User: The target is the ATP-dependent Clp protease proteolytic subunit from the Terrabacteria group.

Target sequence: MNIIPTVIEKSSNKEYAYDLYSRLLEDRIIFLCGEINDYTANIIISELLFLDNKNHEKIYIYINSPGGVITSGMAIYDTIKYIESPVVTIGLGMCASMGAFLLSSGDERFALENTEIMIHQPLGGAQGQATDIKIAAEHIIKLKEKLNKILSKNTKQPLDKIYNDTERDNFLSAQEAMEYGLIDKVIKEN

Starting binder: MTREEQIIQAYRELIVVQELMRRSTDRLLGTDDGATKRRNIAILEGLTAANKELEARLARLLQ

A model of the two together, with the target as the first chain:
Amino acid sequence: MNIIPTVIEKSSNKEYAYDLYSRLLEDRIIFLCGEINDYTANIIISELLFLDNKNHEKIYIYINSPGGVITSGMAIYDTIKYIESPVVTIGLGMCASMGAFLLSSGDERFALENTEIMIHQPLGGAQGQATDIKIAAEHIIKLKEKLNKILSKNTKQPLDKIYNDTERDNFLSAQEAMEYGLIDKVIKEN
Amino acid sequence: MTREEQIIQAYRELIVVQELMRRSTDRLLGTDDGATKRRNIAILEGLTAANKELEARLARLLQ
């Protein structure tokens, strides 16, 4: 994951640091590696917006992520759908939870042959007064419904099948993920 | 080498890694040749590992 804004702020030569940042993004590659949270999502969103403002050529997002915070992943998703540049998602290593969700959301969607792809429903818990627990549970249910509707759209699988297949951890090979509709093509040597 | 110089050097290495990743991606997606695919899959896997290492190095330097 990229920490470019911090380097620019701390550099004694801010013009040189900004030039390095621009050169790094010139190849239009974004890494989504590791856990998704508000910090990592804001960096990825900033990179997407910067690249889309520069031109509308393809942007390549490499995904090797166990997932993370649902609302952070949704913010990345919304940005992918907002920008004019086509987004190519390329899975490697592991694409789980929100990582698999984002992998399935590209305009063109690929995975390397040995990529493991896992879908599952949002997990959550709550503590406190009964009213607070109910509010948290209703929020999680609404998030689950939203994610599953998008997954159903991305895979062209019926919504009830998505609900069933995300009930517990469902590990798919790259080939199985393609057959399920999570990706368009498996990248393999033949 | 100063901390700032180490940060700048890590950025320079990242620029090279991502440039090579883009070239490898373009070759991989633009071919049906098995030998070319095999070569570029291996290159891409090495470059993504290098990218992860460089990001971890930057994170440590920026603490």

All structures and binding outcomes here are computed predictions, not measurements.

If p.Thr25Leu, in the binder's first helix, were the only change, would predicted binding remain the same?

Model: No, it is predicted to decrease. Neither design can be placed reliably on the target, so contacts cannot explain why. The start remains the running best.

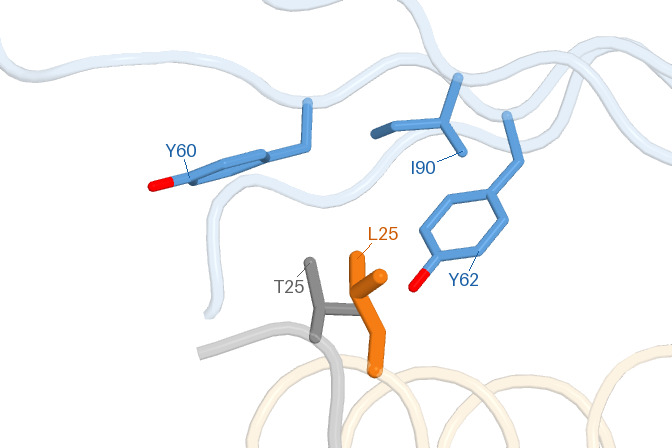
Substitution p.Thr25Leu, with the old side chain gray, the new one orange, and target Tyr60, Tyr62 and Ile90 blue. Each close-up shows one of several predicted models, with close polar atoms joined by dashes; the description keeps to bonds found in a majority of the models.

User: Gln18, in the same helix, has no reliable contacts. Would the p.Gln18His variant be expected to bind better or worse?

Model: Better, in the prediction, making it the running best. The binder now has a defined position, with His18 against target Leu24 and Phe31. A ring probably suits this hydrophobic patch better than a flexible amide.

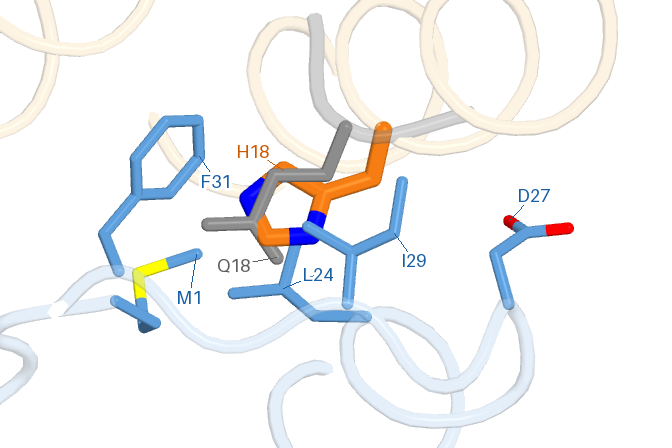
Substitution p.Gln18His near target Leu24, Ile29 and Phe31.

User: First-helix Arg12 hydrogen-bonds to target Tyr16. Does p.Arg12Glu reduce predicted binding?

Model: No, it holds, though the substitution is not kept. Glutamate also bonds to target Tyr16, suggesting that either charge serves.

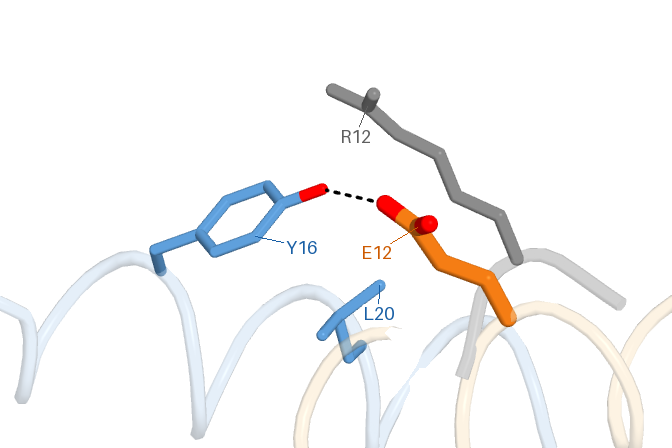
Substitution p.Arg12Glu near target Tyr16 and Leu20.

User: First-helix Glu19 makes a backbone hydrogen bond to target Asp27. Tell me whether p.Glu19Arg has an effect.

Model: It seems to: modelled binding improves, and Arg19 is carried forward. It keeps that bond and forms salt bridges with target Glu26 and Asp27, probably turning charge repulsion into attraction.

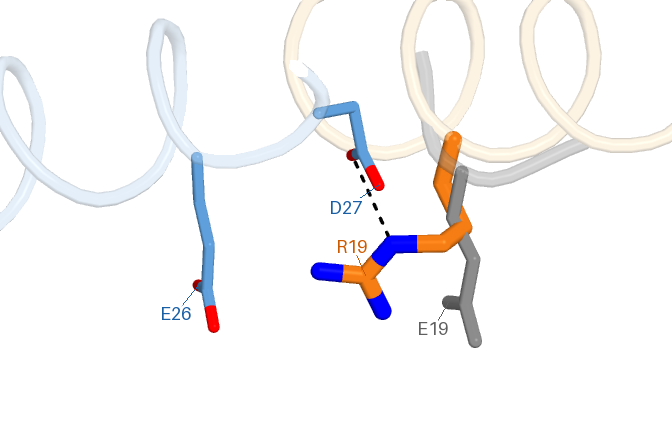
Substitution p.Glu19Arg beside target Glu26 and Asp27.

User: Is the binder improved by p.Arg19Tyr, replacing that salt-bridging arginine?

Model: It appears not; predicted binding worsens, so Arg19 stays. Tyrosine rests against target Asp27 but forms neither salt bridge, which points to the positive charge as the useful feature.

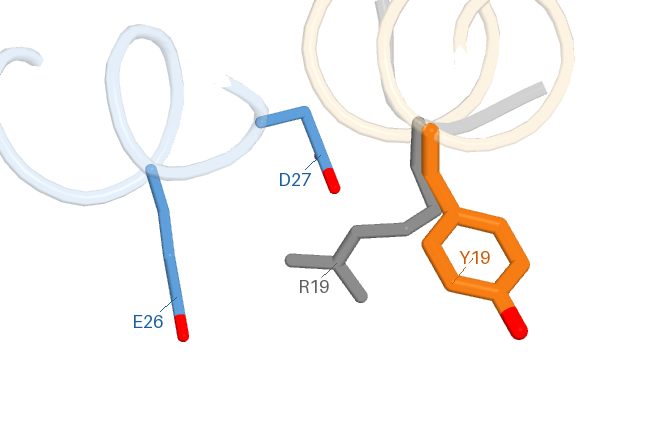
Substitution p.Arg19Tyr beside target Glu26 and Asp27.

User: First-helix Met21 lies against target Phe31 and Tyr62. With p.Met21Ala alone, would computed binding remain the same?

Model: No, it is predicted to increase greatly, giving a new running best. Alanine only grazes target Ile29, Phe31 and Tyr62, while binder Arg22 gains contact with target Ile29. Methionine may be too bulky to let the helix settle.

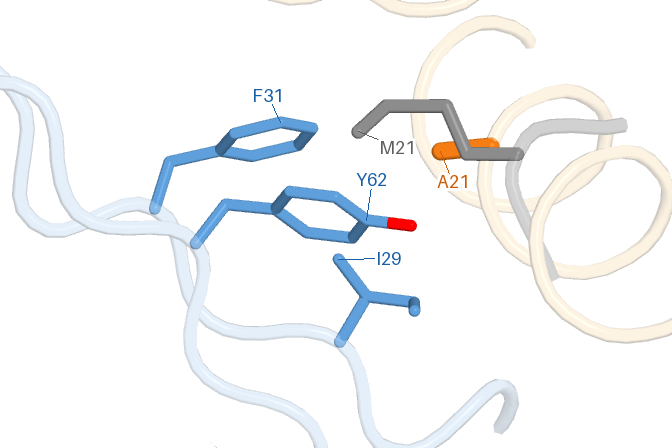
Substitution p.Met21Ala among target Ile29, Phe31 and Tyr62.

User: First-helix Tyr11 touches target Leu20. Would the p.Tyr11Trp variant fare better or worse than the running best?

Model: Neither; predicted binding is similar, and Tyr11 stays. Tryptophan reaches target Ile4, Val7, Ala17, Leu20 and Tyr21, but binder Ile8 loses touch with target Leu20, perhaps offsetting the gain.

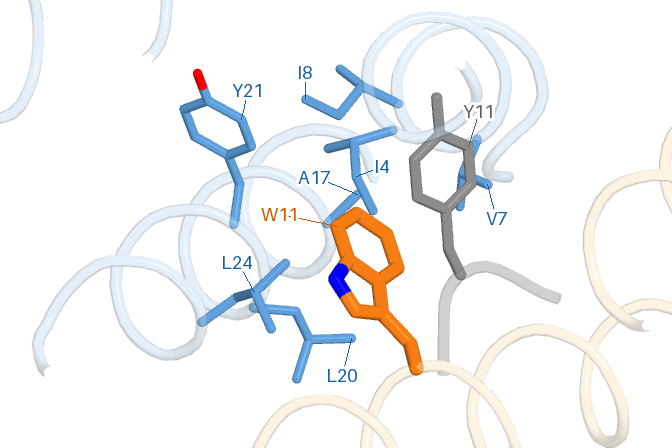
Substitution p.Tyr11Trp among target Ile4, Val7, Leu20 and Tyr21.

User: Lys37, in the binder's second helix, bonds to the backbone of target Lys188 and touches target Glu189. Does p.Lys37Leu reduce modelled binding?

Model: No, it holds, and the running best is unchanged. Leucine retains only the contact with target Glu189, so the hydrogen bond seems dispensable.

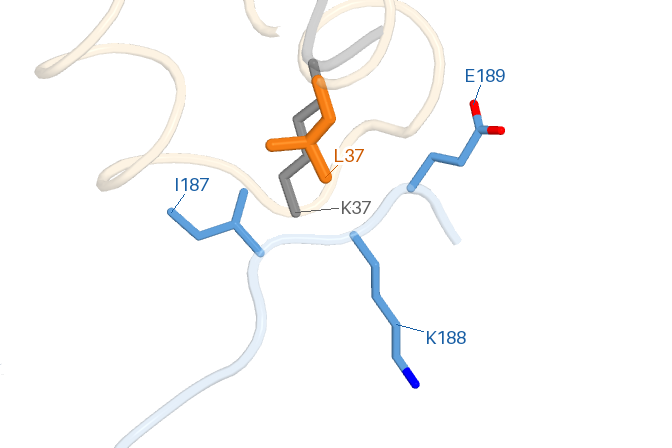
Substitution p.Lys37Leu near target Lys188 and Glu189.

User: Second-helix Leu44 sits against target Tyr62. Tell me whether p.Leu44Lys matters.

Model: It seems to: predicted binding weakens sharply, and the variant is dropped. The binder no longer has a reliable placement, plausibly because burying a charge at this hydrophobic contact is costly.

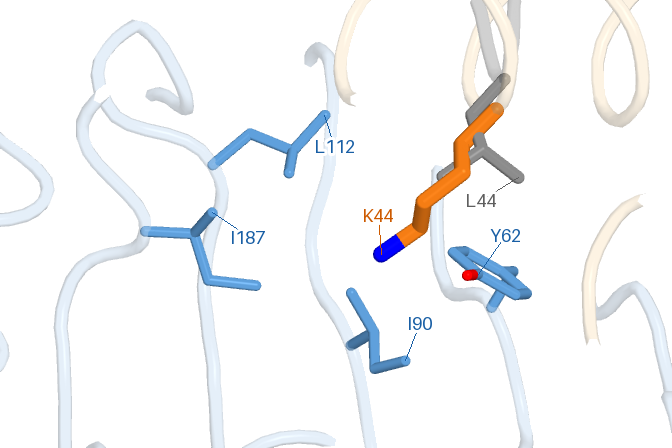
Substitution p.Leu44Lys, overlaid on the running best's pose, near target Tyr62, Ile90 and Leu112.

User: Is the binder improved by p.Leu44Ile, at that same contact?

Model: It appears so; computed binding strengthens, and this becomes the running best. Isoleucine still meets target Tyr62, while binder Tyr11, Ala21 and Glu55 gain packing against target Pro5, Ile29 and Ile3, respectively. Its different branching may seat the whole binder more snugly.

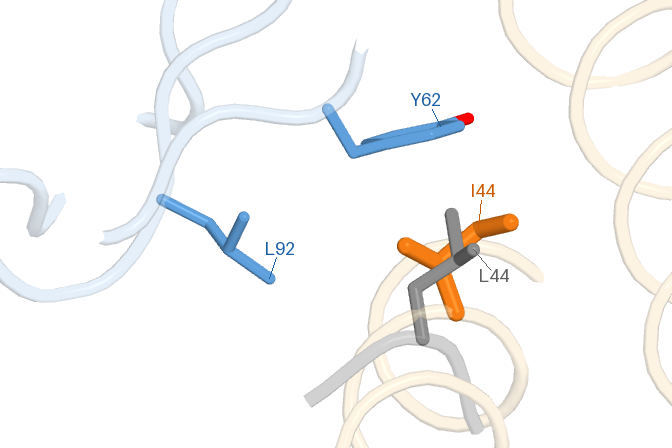
Substitution p.Leu44Ile beside target Tyr62 and Leu92.

User: First-helix Arg22 lies along target Asp27, Ile29 and Tyr60, hydrogen-bonding to that aspartate's backbone. With only p.Arg22Val, would predicted binding remain the same?

Model: No, it is expected to fall steeply, so Arg22 stays. The variant's position on the target becomes uncertain. Valine cannot supply the side-chain hydrogen bond, probably lacks the reach for that packing, and is less suited to helices.

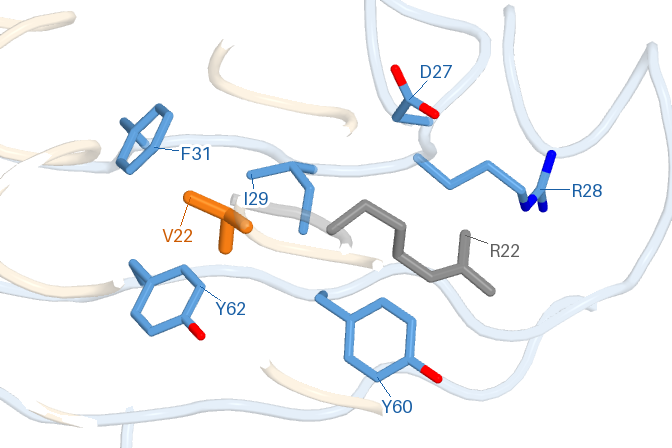
Substitution p.Arg22Val, overlaid on the running best's pose, near target Asp27, Ile29 and Tyr60.

User: Second-helix Ile41 contacts target Leu112 and Ile187. Would the p.Ile41Met variant do better or worse?

Model: Neither; modelled binding is about the same, and Ile41 remains. Methionine keeps both contacts and adds target Lys188, but the binder loses contacts elsewhere with target Ile3 and Glu189, possibly an even trade.

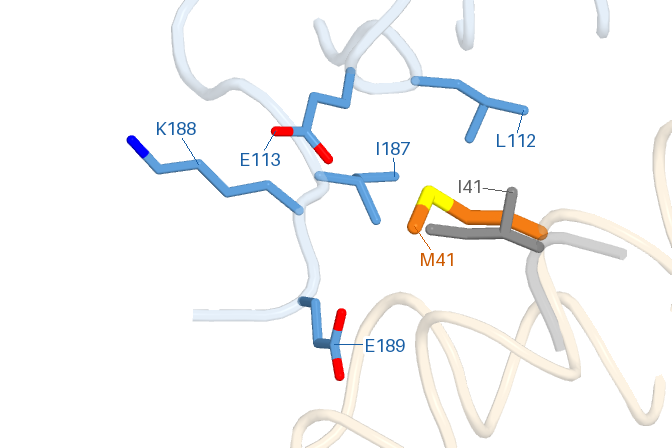
Substitution p.Ile41Met near target Leu112, Ile187 and Lys188.

User: Binder Arg12 still bonds to target Tyr16. Does p.Arg12Glu reduce predicted binding in the current running best?

Model: No, it holds again, and Arg12 is retained. Glutamate preserves the hydrogen bond, consistent with charge mattering little here.

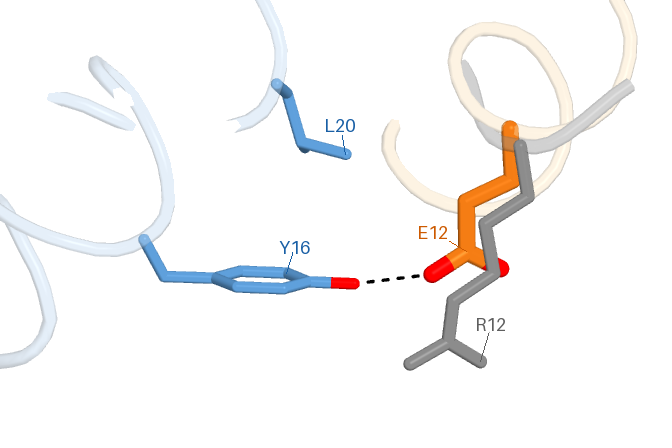
Substitution p.Arg12Glu beside target Tyr16 and Leu20.

User: Tell me whether p.Arg22Phe has an effect, given that arginine's contacts with target Asp27, Ile29 and Tyr60.

Model: It seems to: computed binding weakens, and the variant is set aside. Phenylalanine touches target Asp27 and Ile29 but loses target Tyr60 and the backbone bond. Together with the valine result, this suggests that both reach and a polar tip matter.

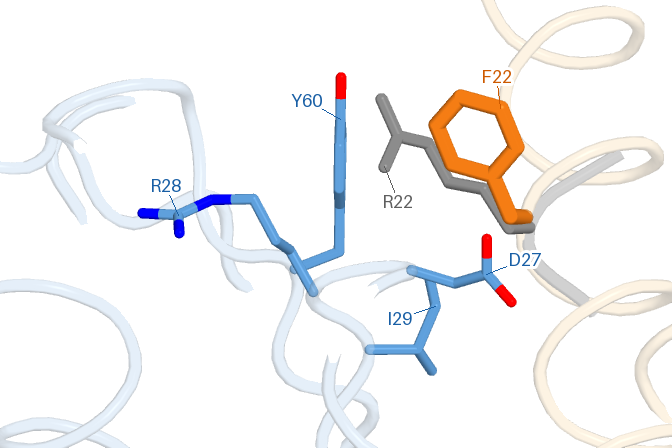
Substitution p.Arg22Phe among target Asp27, Ile29 and Tyr60.

User: First-helix Ile8 rests on target Tyr16 and Leu20. Is the binder improved by p.Ile8Val?

Model: It appears not; predicted binding hardly changes, and Ile8 stays. Valine reaches both residues, which apparently suffices even though binder Glu4 and Tyr11 lose some contacts.

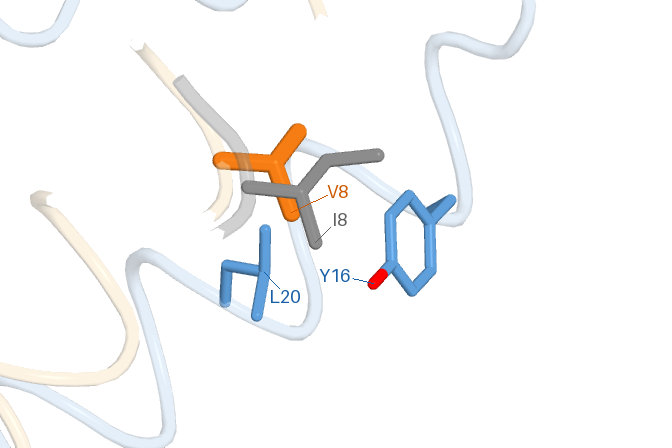
Substitution p.Ile8Val near target Tyr16 and Leu20.

User: Second-helix Leu58 touches target Ile3. If p.Leu58Val were the only difference, would modelled binding remain the same?

Model: Yes, roughly, so the running best stands. The shorter valine makes no consistent contact with the target, suggesting that this position contributes little.

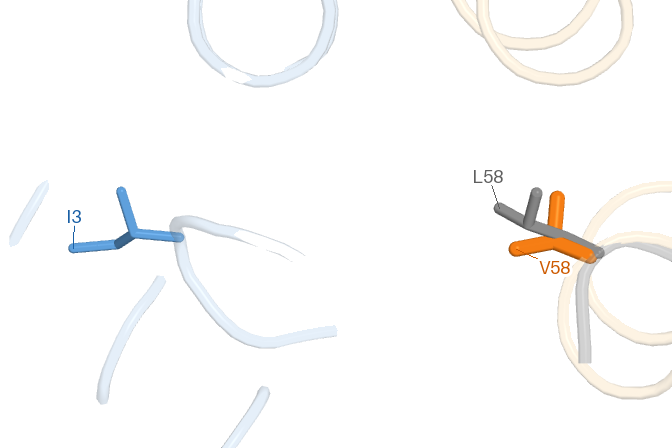
Substitution p.Leu58Val near target Ile3.

User: Binder Thr25 now lies against target Tyr60 and hydrogen-bonds to target Tyr62. Would the p.Thr25Trp variant be expected to bind better or worse?

Model: Worse, in the prediction, so Thr25 stays. Tryptophan contacts target Tyr60, Ile90, Phe110 and Ile187, but the bond to target Tyr62 disappears, as does one from binder His18 to the backbone of target Ile29. Since leucine also fares worse, a small polar side chain probably fits here.

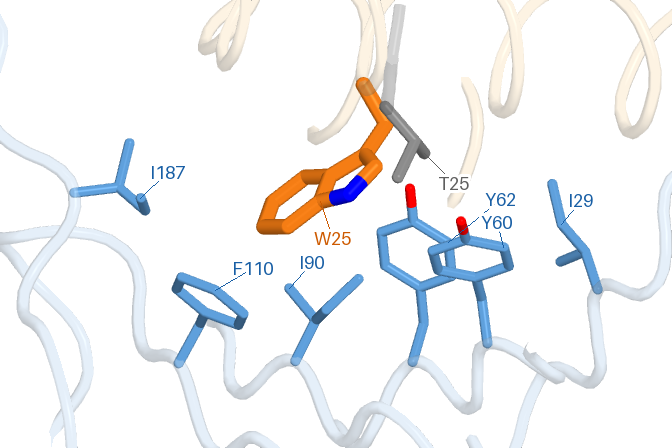
Substitution p.Thr25Trp among target Tyr60, Tyr62, Ile90 and Phe110.

User: Which design ranks best overall?

Model: The variant combining p.Gln18His, p.Glu19Arg, p.Met21Ala and p.Leu44Ile, which is predicted to bind far better than the start, with a confidently modelled interface.

Its sequence: MTREEQIIQAYRELIVVHRLARRSTDRLLGTDDGATKRRNIAIIEGLTAANKELEARLARLLQ

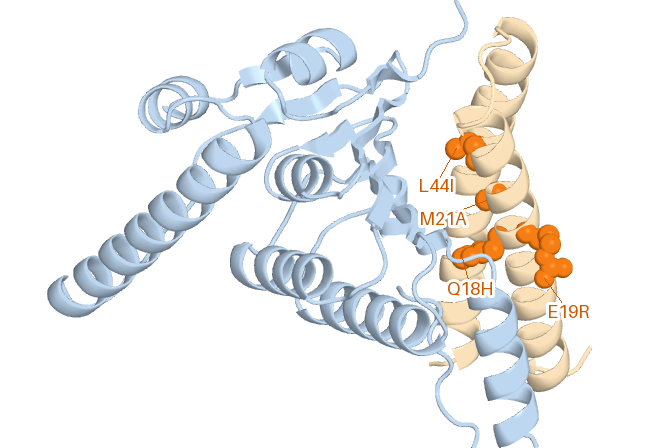
The whole complex, with the target pale blue, the binder pale orange, and side chains differing from the start as orange spheres.

User: What does this target want from a binder?

Model: The predictions favor an interface carried by the middle of the binder's first helix. It has a histidine ring at 18 against target Leu24 and Phe31, a positive charge at 19 facing target Asp27, and a small side chain at 21 beside target Ile29. Position 22 favors a long hydrogen-bond donor reaching the backbone of target Asp27, and 25 a small hydroxyl-bearing residue bonding to target Tyr62. On the second helix, position 44 favors a hydrophobic residue against that tyrosine, with isoleucine ahead of leucine.

The predictions argue against acidic or aromatic residues at 19, bulk at 21 or 25, hydrophobic replacements at 22, and lysine at 44. Binder positions 8, 11, 12, 37, 41 and 58 tolerate the substitutions tried, and simply touching more of the target does not ensure better predicted binding.